# Editing a minibinder against prophage protein gp36

A tryptophan, with a phenylalanine and a tyrosine for aromatic company, marks this site on Mu-like prophage protein gp36 from Gammaproteobacteria. The starting design is a helical minibinder of 79 residues. All structures here are computed rather than measured, as is every judgment that binding rises, falls or holds.

Target: MTYCTPQELIAHANRARLIGQLAGSDYAPLPAADDVQQYFTQGIVAPGYEQALSDLKARVEQAISLAAGDIDGYLTLLPDMRFPVETLKTACMDMALYRLFDVLDDKSVVKQLNDARHAFFNRLITGAAAKRQEAAYGSAQTDGPAAYWTDDRLQGY

Starting binder: SKREKAMEKLKKMLRKAGLSEEQINEVVDLLETFDDVDDAMLDIAEDPLFNDKQKKIAIVALAAFAFLLSLAEEEEEEQ

Predicted starting complex, target first:
């Protein structure tokens, strides 16, 4: 399952002012950020950029598919938790965006957002396991989604 | 309100993680400035008030805040 569209991912990148940082190749450079945006939102192909935009679309689709696969993997470990569509969509957008860049240091905004989304799911998985342990030892509580997110678990990553 | 409850949980998480009141107030101010929590997350990522570890903590806490708000909105729509 995919949780966002190429149009949504590019709009998300535009809000973060990241479209201009996307790389083309030496022989198929990308056009200006506005032209990239228009391609994904309106289908307008800037003259001379047909191959670069086609290649970018393929990269975007692959990035979304791979990010969705990671999310699907996390959800198999959280079978009793319901996720709002918007939560999964925004996580997918941040994780897919990371896959579009050759940005590799810890201070990159793209990397920080990707790592935070992975940490979000991992802390929920850890919290769900802890709640099952508490229930097994007689700590009877309502297990609403907010109960899985405890302050203690921010320090554990 | 559910937003107020989520905000109180956010502040508690940040205090327990050791963020200063100045840093917590900055996170709250960003949530009042931006309609979209994602924009607050982007702003924190480049905010010199936070060191790299604190940025990660704040961004994850904001993701949890947005998650709680989205759950509350879905429950109201089911009414």
């Amino acid at each position: 399952m995919t949780y966002c569209t190429p149009q949504e991912l590019i709009a998300h990148a535009n809000r973060a002012r990241l479209i201009g940082q996307l790389a083309g190749s030496d022989y198929a450079p990308l056009p200006a950020a506005d032209d990239v945006q228009q391609y994904f939102t309106q289908g307008i192909v800037a003259p001379g950029y047909e191959q670069a935009l086609s290649d970018l679309k393929a990269r975007v689709e692959q990035a979304i598919s791979l990010a969705a696969g990671d999310i699907d993997g996390y959800l198999t470990l959280l079978p009793d938790m319901r996720f709002p569509v918007e939560t999964l969509k925004t996580a997918c957008m941040d994780m897919a965006l990371y896959r579009l860049f050759d940005v590799l240091d810890d201070k990159s905004v793209v990397k920080q957002l990707n790592d935070a989304r992975h940490a979000f799911f991992n802390r929920l998985i850890t919290g769900a396991a802890a709640k099952r342990q508490e229930a097994a030892y007689g700590s009877a509580q309502t297990d609403g989604p907010a109960a899985y997110w405890t302050d203690d678990r921010l320090q554990g990553y | 309100s559910k937003r107020e409850k989520a905000m109180e949980k956010l502040k508690k998480m940040l205090r327990k993680a050791g963020l200063s009141e100045e840093q917590i107030n900055e996170v709250v101010d960003l949530l009042e400035t931006f309609d979209d929590v994602d924009d607050a997350m982007l702003d924190i990522a480049e905010d010199p008030l936070f060191n790299d570890k604190q940025k990660k903590i704040a961004i994850v806490a904001l993701a949890a805040f947005a998650f709680l708000l989205s759950l509350a909105e879905e429950e109201e729509e089911e009414q």

Each variant is made from the current lead, the best design so far, and compared with it. Edited residues always belong to the binder.

## D38->Y

Problem: Explain briefly how D38->Y changes predicted binding.

Solution: It erodes predicted binding severely. In helix 3, D38 rests on target T90 and forms a salt bridge with target R117. Bulky, neutral tyrosine cannot make that bridge, which may explain why the variant has no reliable pose.

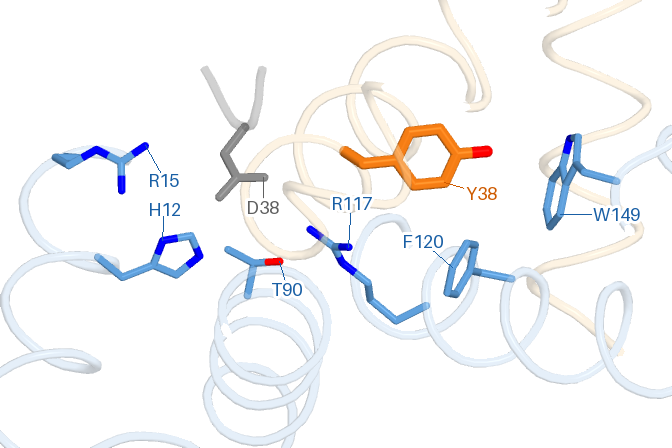
D38->Y laid onto the earlier pose, with the old side chain gray, the new one orange and target residues, including T90 and R117, blue. These views use one predicted model apiece and draw its polar contacts as dashes; the text counts only contacts that most of the models share.

## I57->F

Problem: Is the I57->F variant a stronger binder?

Solution: No, it is predicted to be weaker. I57 in helix 4 only grazes target Y157, and phenylalanine finds no lasting partner. So faint a contact hardly explains the decline.

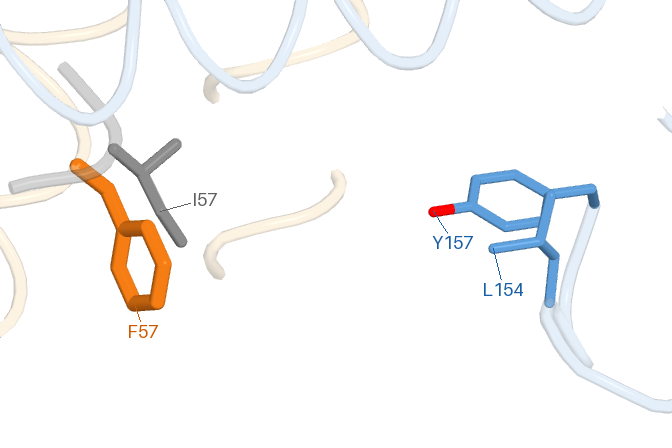
I57->F with target L154 and Y157.

## D36->W, D38->E, E46->D, K55->A

Problem: Would dropping the variant with D36->W, D38->E, E46->D and K55->A mean missing a better binder?

Solution: No, predicted binding declines sharply. In the current lead, loop residue D36 pairs with target R15, D38 pairs with target R117, E46 lies against target V109, and K55 brushes target Q112. The variant cannot be placed reliably. Losing the charge at 36 is a plausible cause, but no edit is isolated.

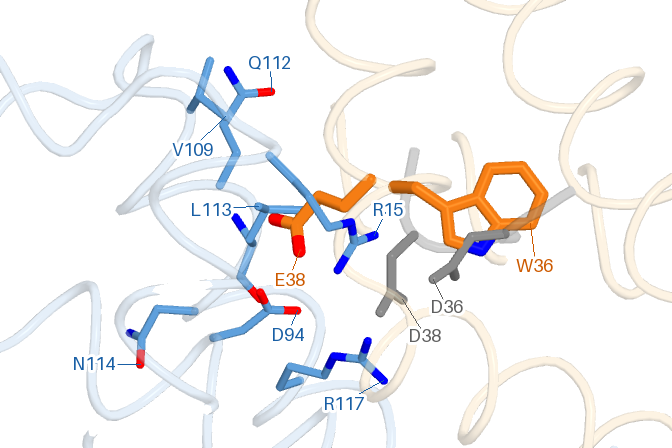
D38->E and D36->W laid onto the earlier pose, with target R15 and R117.

## M41->D

Problem: Determine whether M41->D retains, exceeds or falls short of the current lead's binding.

Solution: It falls far short in the prediction. M41 in helix 3 lies against target L113, while the aspartate variant has no dependable pose. A short, charged side chain probably suits this hydrophobic neighbor poorly.

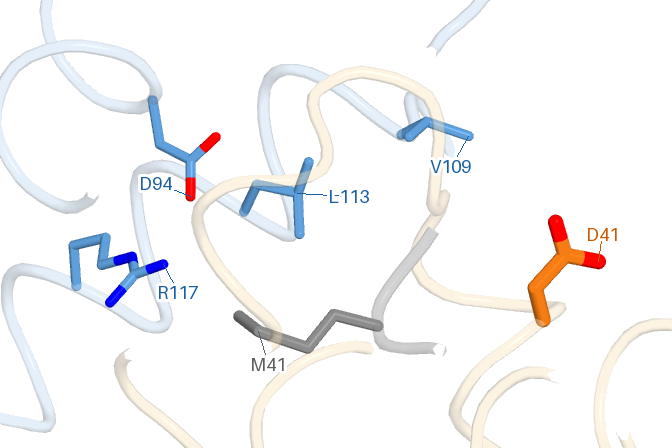
M41->D laid onto the earlier pose, with target L113 and R117.

## V60->T

Problem: In short, what is the expected effect of V60->T?

Solution: It is expected to enhance binding. V60 in helix 4 touches target A116, W149 and Y157. T60 keeps Y157 but otherwise meets target A119 and F120, and binder A63 also reaches F120. Meanwhile, binder M41, A45 and K56 lose contacts with target L113, Q112 and Y157, respectively.

Threonine keeps valine's compact branched shape while adding a hydroxyl, so the gain may reflect a subtle reseating of the helix. This variant becomes the current lead.

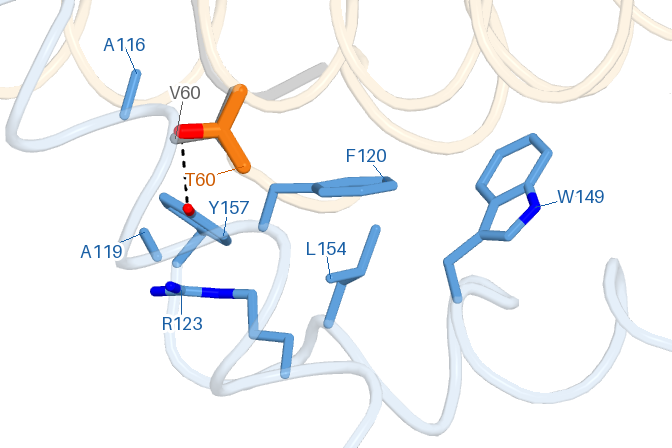
V60->T with target A116, A119, F120, W149 and Y157.

## A45->E, A63->L, F67->L, L71->M

Problem: Suppose A45->E, A63->L, F67->L and L71->M were introduced together. What would happen to binding?

Solution: It is predicted to weaken greatly. In the current lead, A45 touches target V109, A63 touches target F120, and L71 touches target P84. F67 nestles among target F83, P84, T87 and F120. No credible pose survives. Enlarging the alanines or removing the ring could disrupt packing, but the effects cannot be separated here.

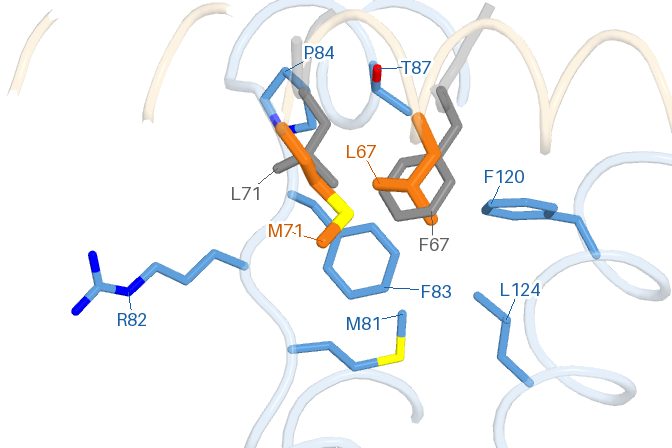
F67->L and L71->M with target F83, P84, T87 and F120.

## F67->I

Problem: Explain briefly how F67->I changes predicted binding.

Solution: It erodes predicted binding heavily. F67 in helix 4 spans target F83, P84, T87 and F120, whereas the isoleucine variant has no convincing pose. Both side chains are hydrophobic, so the ring's reach and flat shape probably matter.

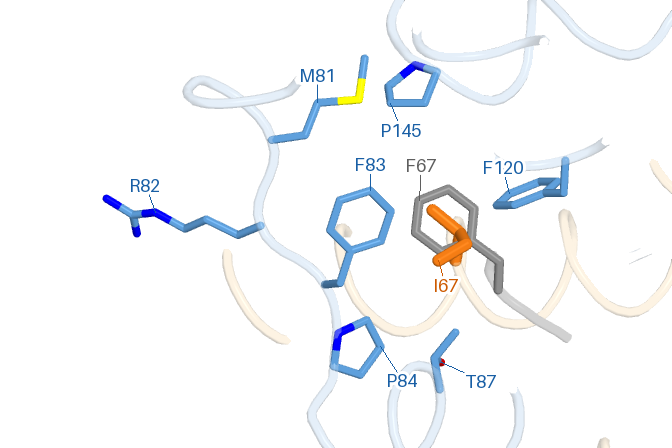
F67->I with target F83, P84, T87 and F120.

## A63->G

Problem: Is the A63->G variant a stronger binder?

Solution: No, it is modelled as weaker. A63 in helix 4 sets its methyl group against target F120. Glycine merely grazes target R117, and binder T60 also loses F120. The edit probably leaves a gap and may loosen the helix.

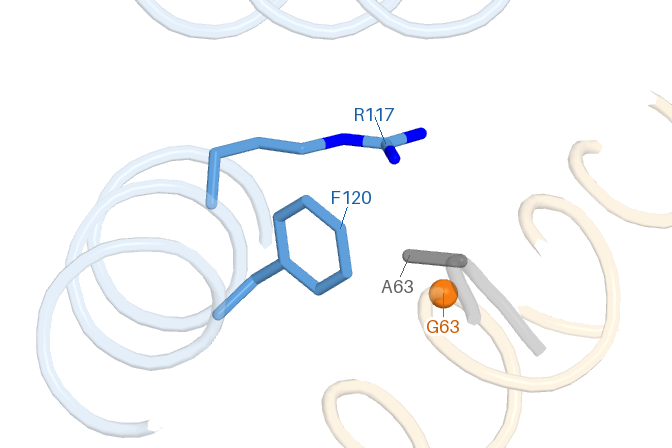
A63->G with target R117 and F120.

## E74->Y

Problem: Would dropping E74->Y mean missing a better binder?

Solution: No, computed binding declines steeply. E74, late in helix 4, forms a salt bridge with target R82, rests on target P84 and hydrogen-bonds to the backbone of target V85. The tyrosine variant cannot be positioned with confidence, suggesting that this loop needs the carboxylate.

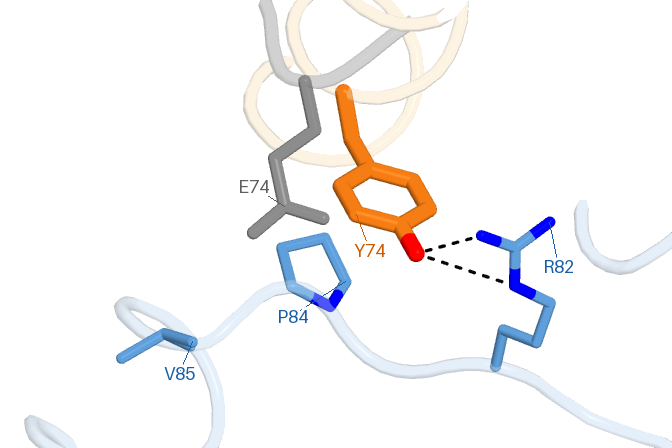
E74->Y with target R82, P84 and V85.

## T60->K

Problem: Determine whether T60->K retains, exceeds or falls short of the current lead's binding.

Solution: Its predicted binding falls far short. T60 fits against target A119, F120 and Y157, but lysine yields no reliable pose. A spot that accepts valine and threonine probably has little tolerance for a long, charged chain.

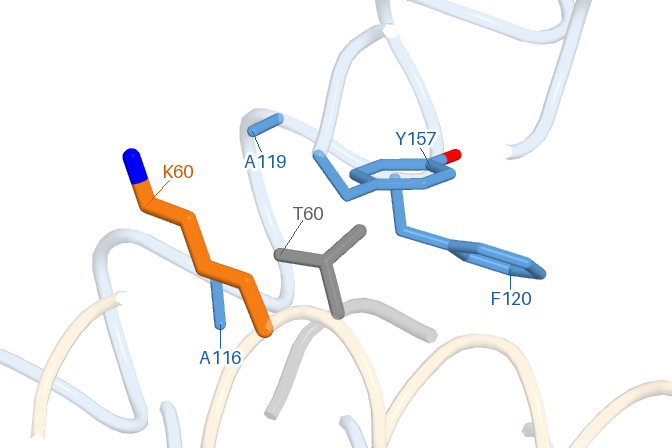
T60->K with target A119, F120 and Y157.

## I59->L

Problem: In short, what is the expected effect of I59->L?

Solution: It is expected to enhance binding greatly. I59 in helix 4 touches target L113 and A116, while L59 lies against target Q112. Binder M41 regains target L113, and binder T60 loses target F120.

Leucine branches farther from the backbone and generally favors helices, which may ease the fit, though the contacts alone do not explain so large a gain. This variant becomes the current lead.

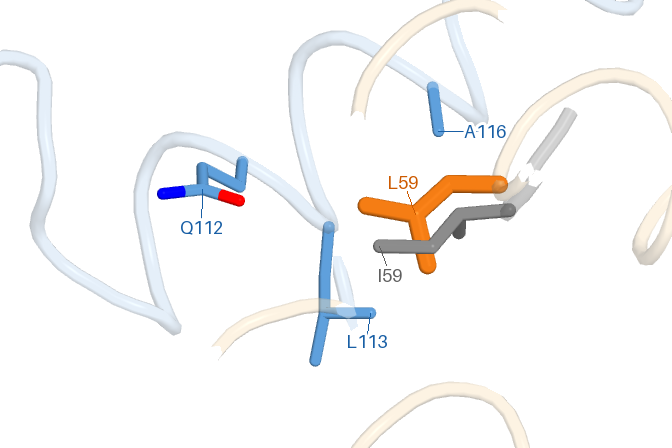
I59->L with target Q112, L113 and A116.

## A63->D

Problem: Suppose A63->D were introduced. What would happen to binding?

Solution: It is predicted to weaken drastically. A63 lies against target F120, and aspartate leaves the complex without a trustworthy pose. Burying a charge against that ring is probably costly. Together with the glycine result, this suggests a need for something small and nonpolar.

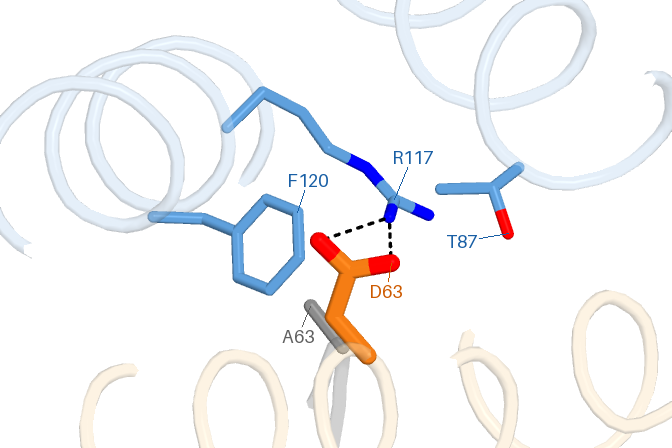
A63->D with target T87, R117 and F120.

## K16->R

Problem: Explain briefly how K16->R changes predicted binding.

Solution: It leaves predicted binding about as it is. K16 in helix 1 rests on target Y148. Arginine only skims target Y157, while binder L59 picks up target L113. The position seems peripheral, and the current lead stays.

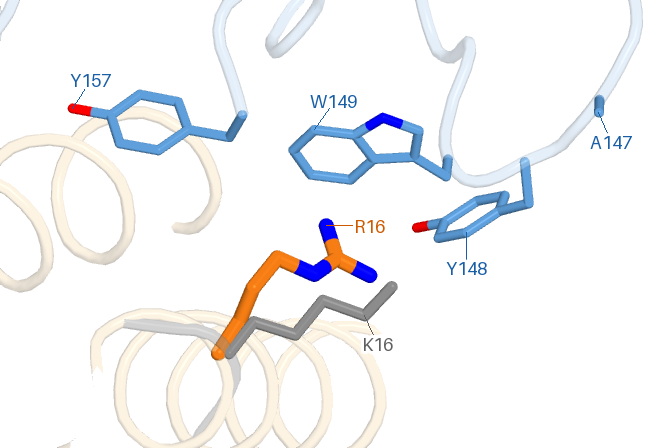
K16->R with target Y148 and Y157.

## M13->L, K16->F, E46->I, A64->Y

Problem: Is the variant with M13->L, K16->F, E46->I and A64->Y a stronger binder?

Solution: No, it is predicted to bind about as well. Position 13 keeps target W149 but loses target Y157. Position 16 leaves target Y148 and grazes target D151 and Q155, while position 46 loosens its contact with target V109. Y64 keeps target F120 and trades target L154 and Y157 for W149.

The pose shifts: binder L59 gains target L113, binder F67 and L68 lose target L154, and binder L71 loses target R153. Gains and losses may cancel, and the edits are not carried forward.

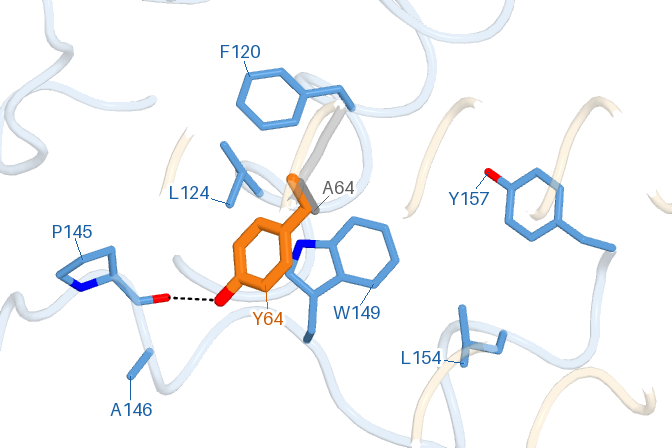
A64->Y with target F120, W149, L154 and Y157.

## E46->Q, F67->G, L68->F, E75->L

Problem: Would dropping the variant with E46->Q, F67->G, L68->F and E75->L mean missing a better binder?

Solution: No, modelled binding declines sharply. In the current lead, E46 touches target V109, L68 touches target L154, and E75 pairs with target R153. F67 fills the patch around target F83 and F120. No dependable pose remains. Given F67->I, removing the ring is a likely cause, though the other edits may contribute.

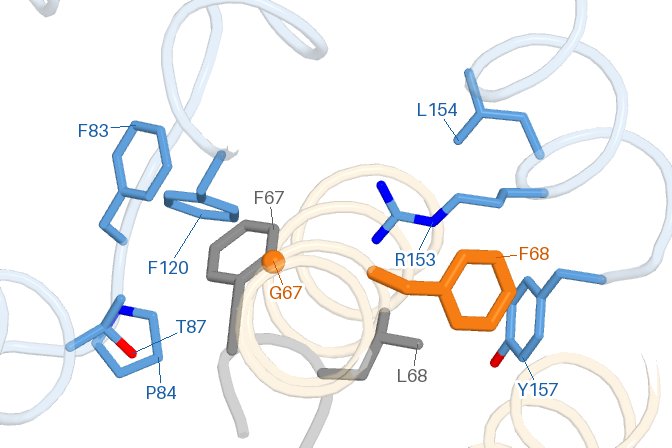
F67->G and L68->F with target F83, P84, F120 and L154.

## A17->K, L42->F, K56->H, A64->F

Problem: Determine whether the variant with A17->K, L42->F, K56->H and A64->F retains, exceeds or falls short of the current lead's binding.

Solution: It exceeds it in the prediction. Position 17, previously without a steady partner, reaches target Y157, although its positive charge sits near target R123. F42 extends leucine's contact with target A16 to target H12, R15 and L113. H56 settles against target D115, which lysine only brushed. F64 keeps target F120 and exchanges target L154 and Y157 for R123, L124 and W149.

Binder D38 gains target H12 and binder K55 gains target Q112, while binder L71 and E75 lose target R153. The added rings plausibly broaden the packing, but no single edit can take the credit. This variant becomes the current lead.

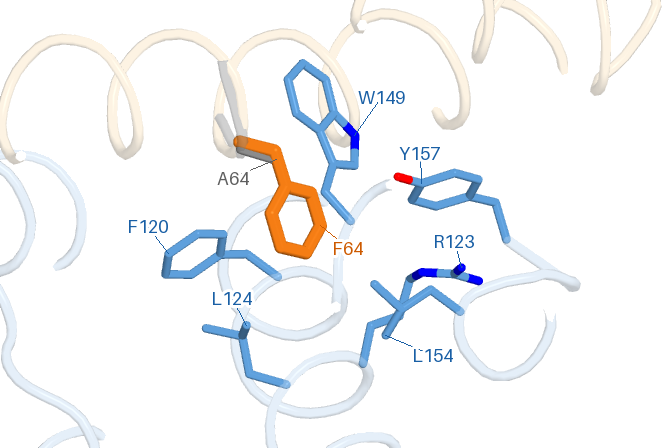
A64->F with target F120, R123, L124 and W149.

## What this target wants from a binder

The best design carries A17->K, L42->F, K56->H, I59->L, V60->T and A64->F. It is predicted to bind far better than the start, with a confidently modelled interface.

Final binder: SKREKAMEKLKKMLRKKGLSEEQINEVVDLLETFDDVDDAMFDIAEDPLFNDKQKHIALTALAFFAFLLSLAEEEEEEQ

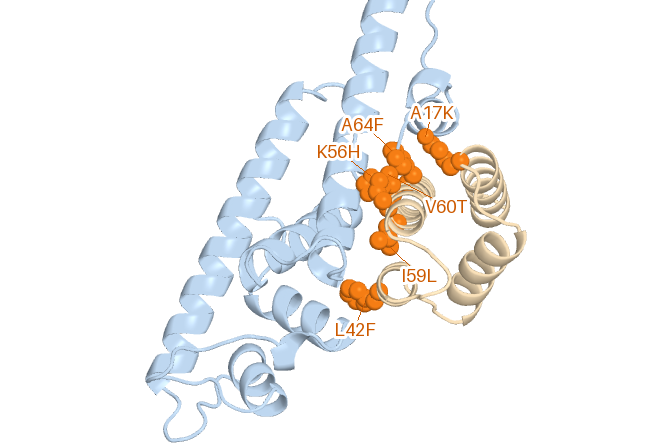
The final complex, with the target pale blue, the binder pale orange and the side chains that differ from the start as orange spheres.

The predictions favor a closely fitted helix 4. Binder F67 supplies a ring for target F83, P84, T87 and F120, alanine at 63 fits against target F120, compact threonine suits 60, and leucine suits 59. In helix 3, hydrophobic M41 covers target L113. Phenylalanines at 42 and 64 pack broadly, though they are supported only as part of a group.

The predictions also favor acids facing the target's arginines: binder D38 with R117, E74 with R82 and, on less direct evidence, D36 and D39 with R15. They disfavor tyrosine at 38 or 74, aspartate at 41 or 63, lysine at 60, glycine at 63, phenylalanine at 57 and loss of the ring at 67.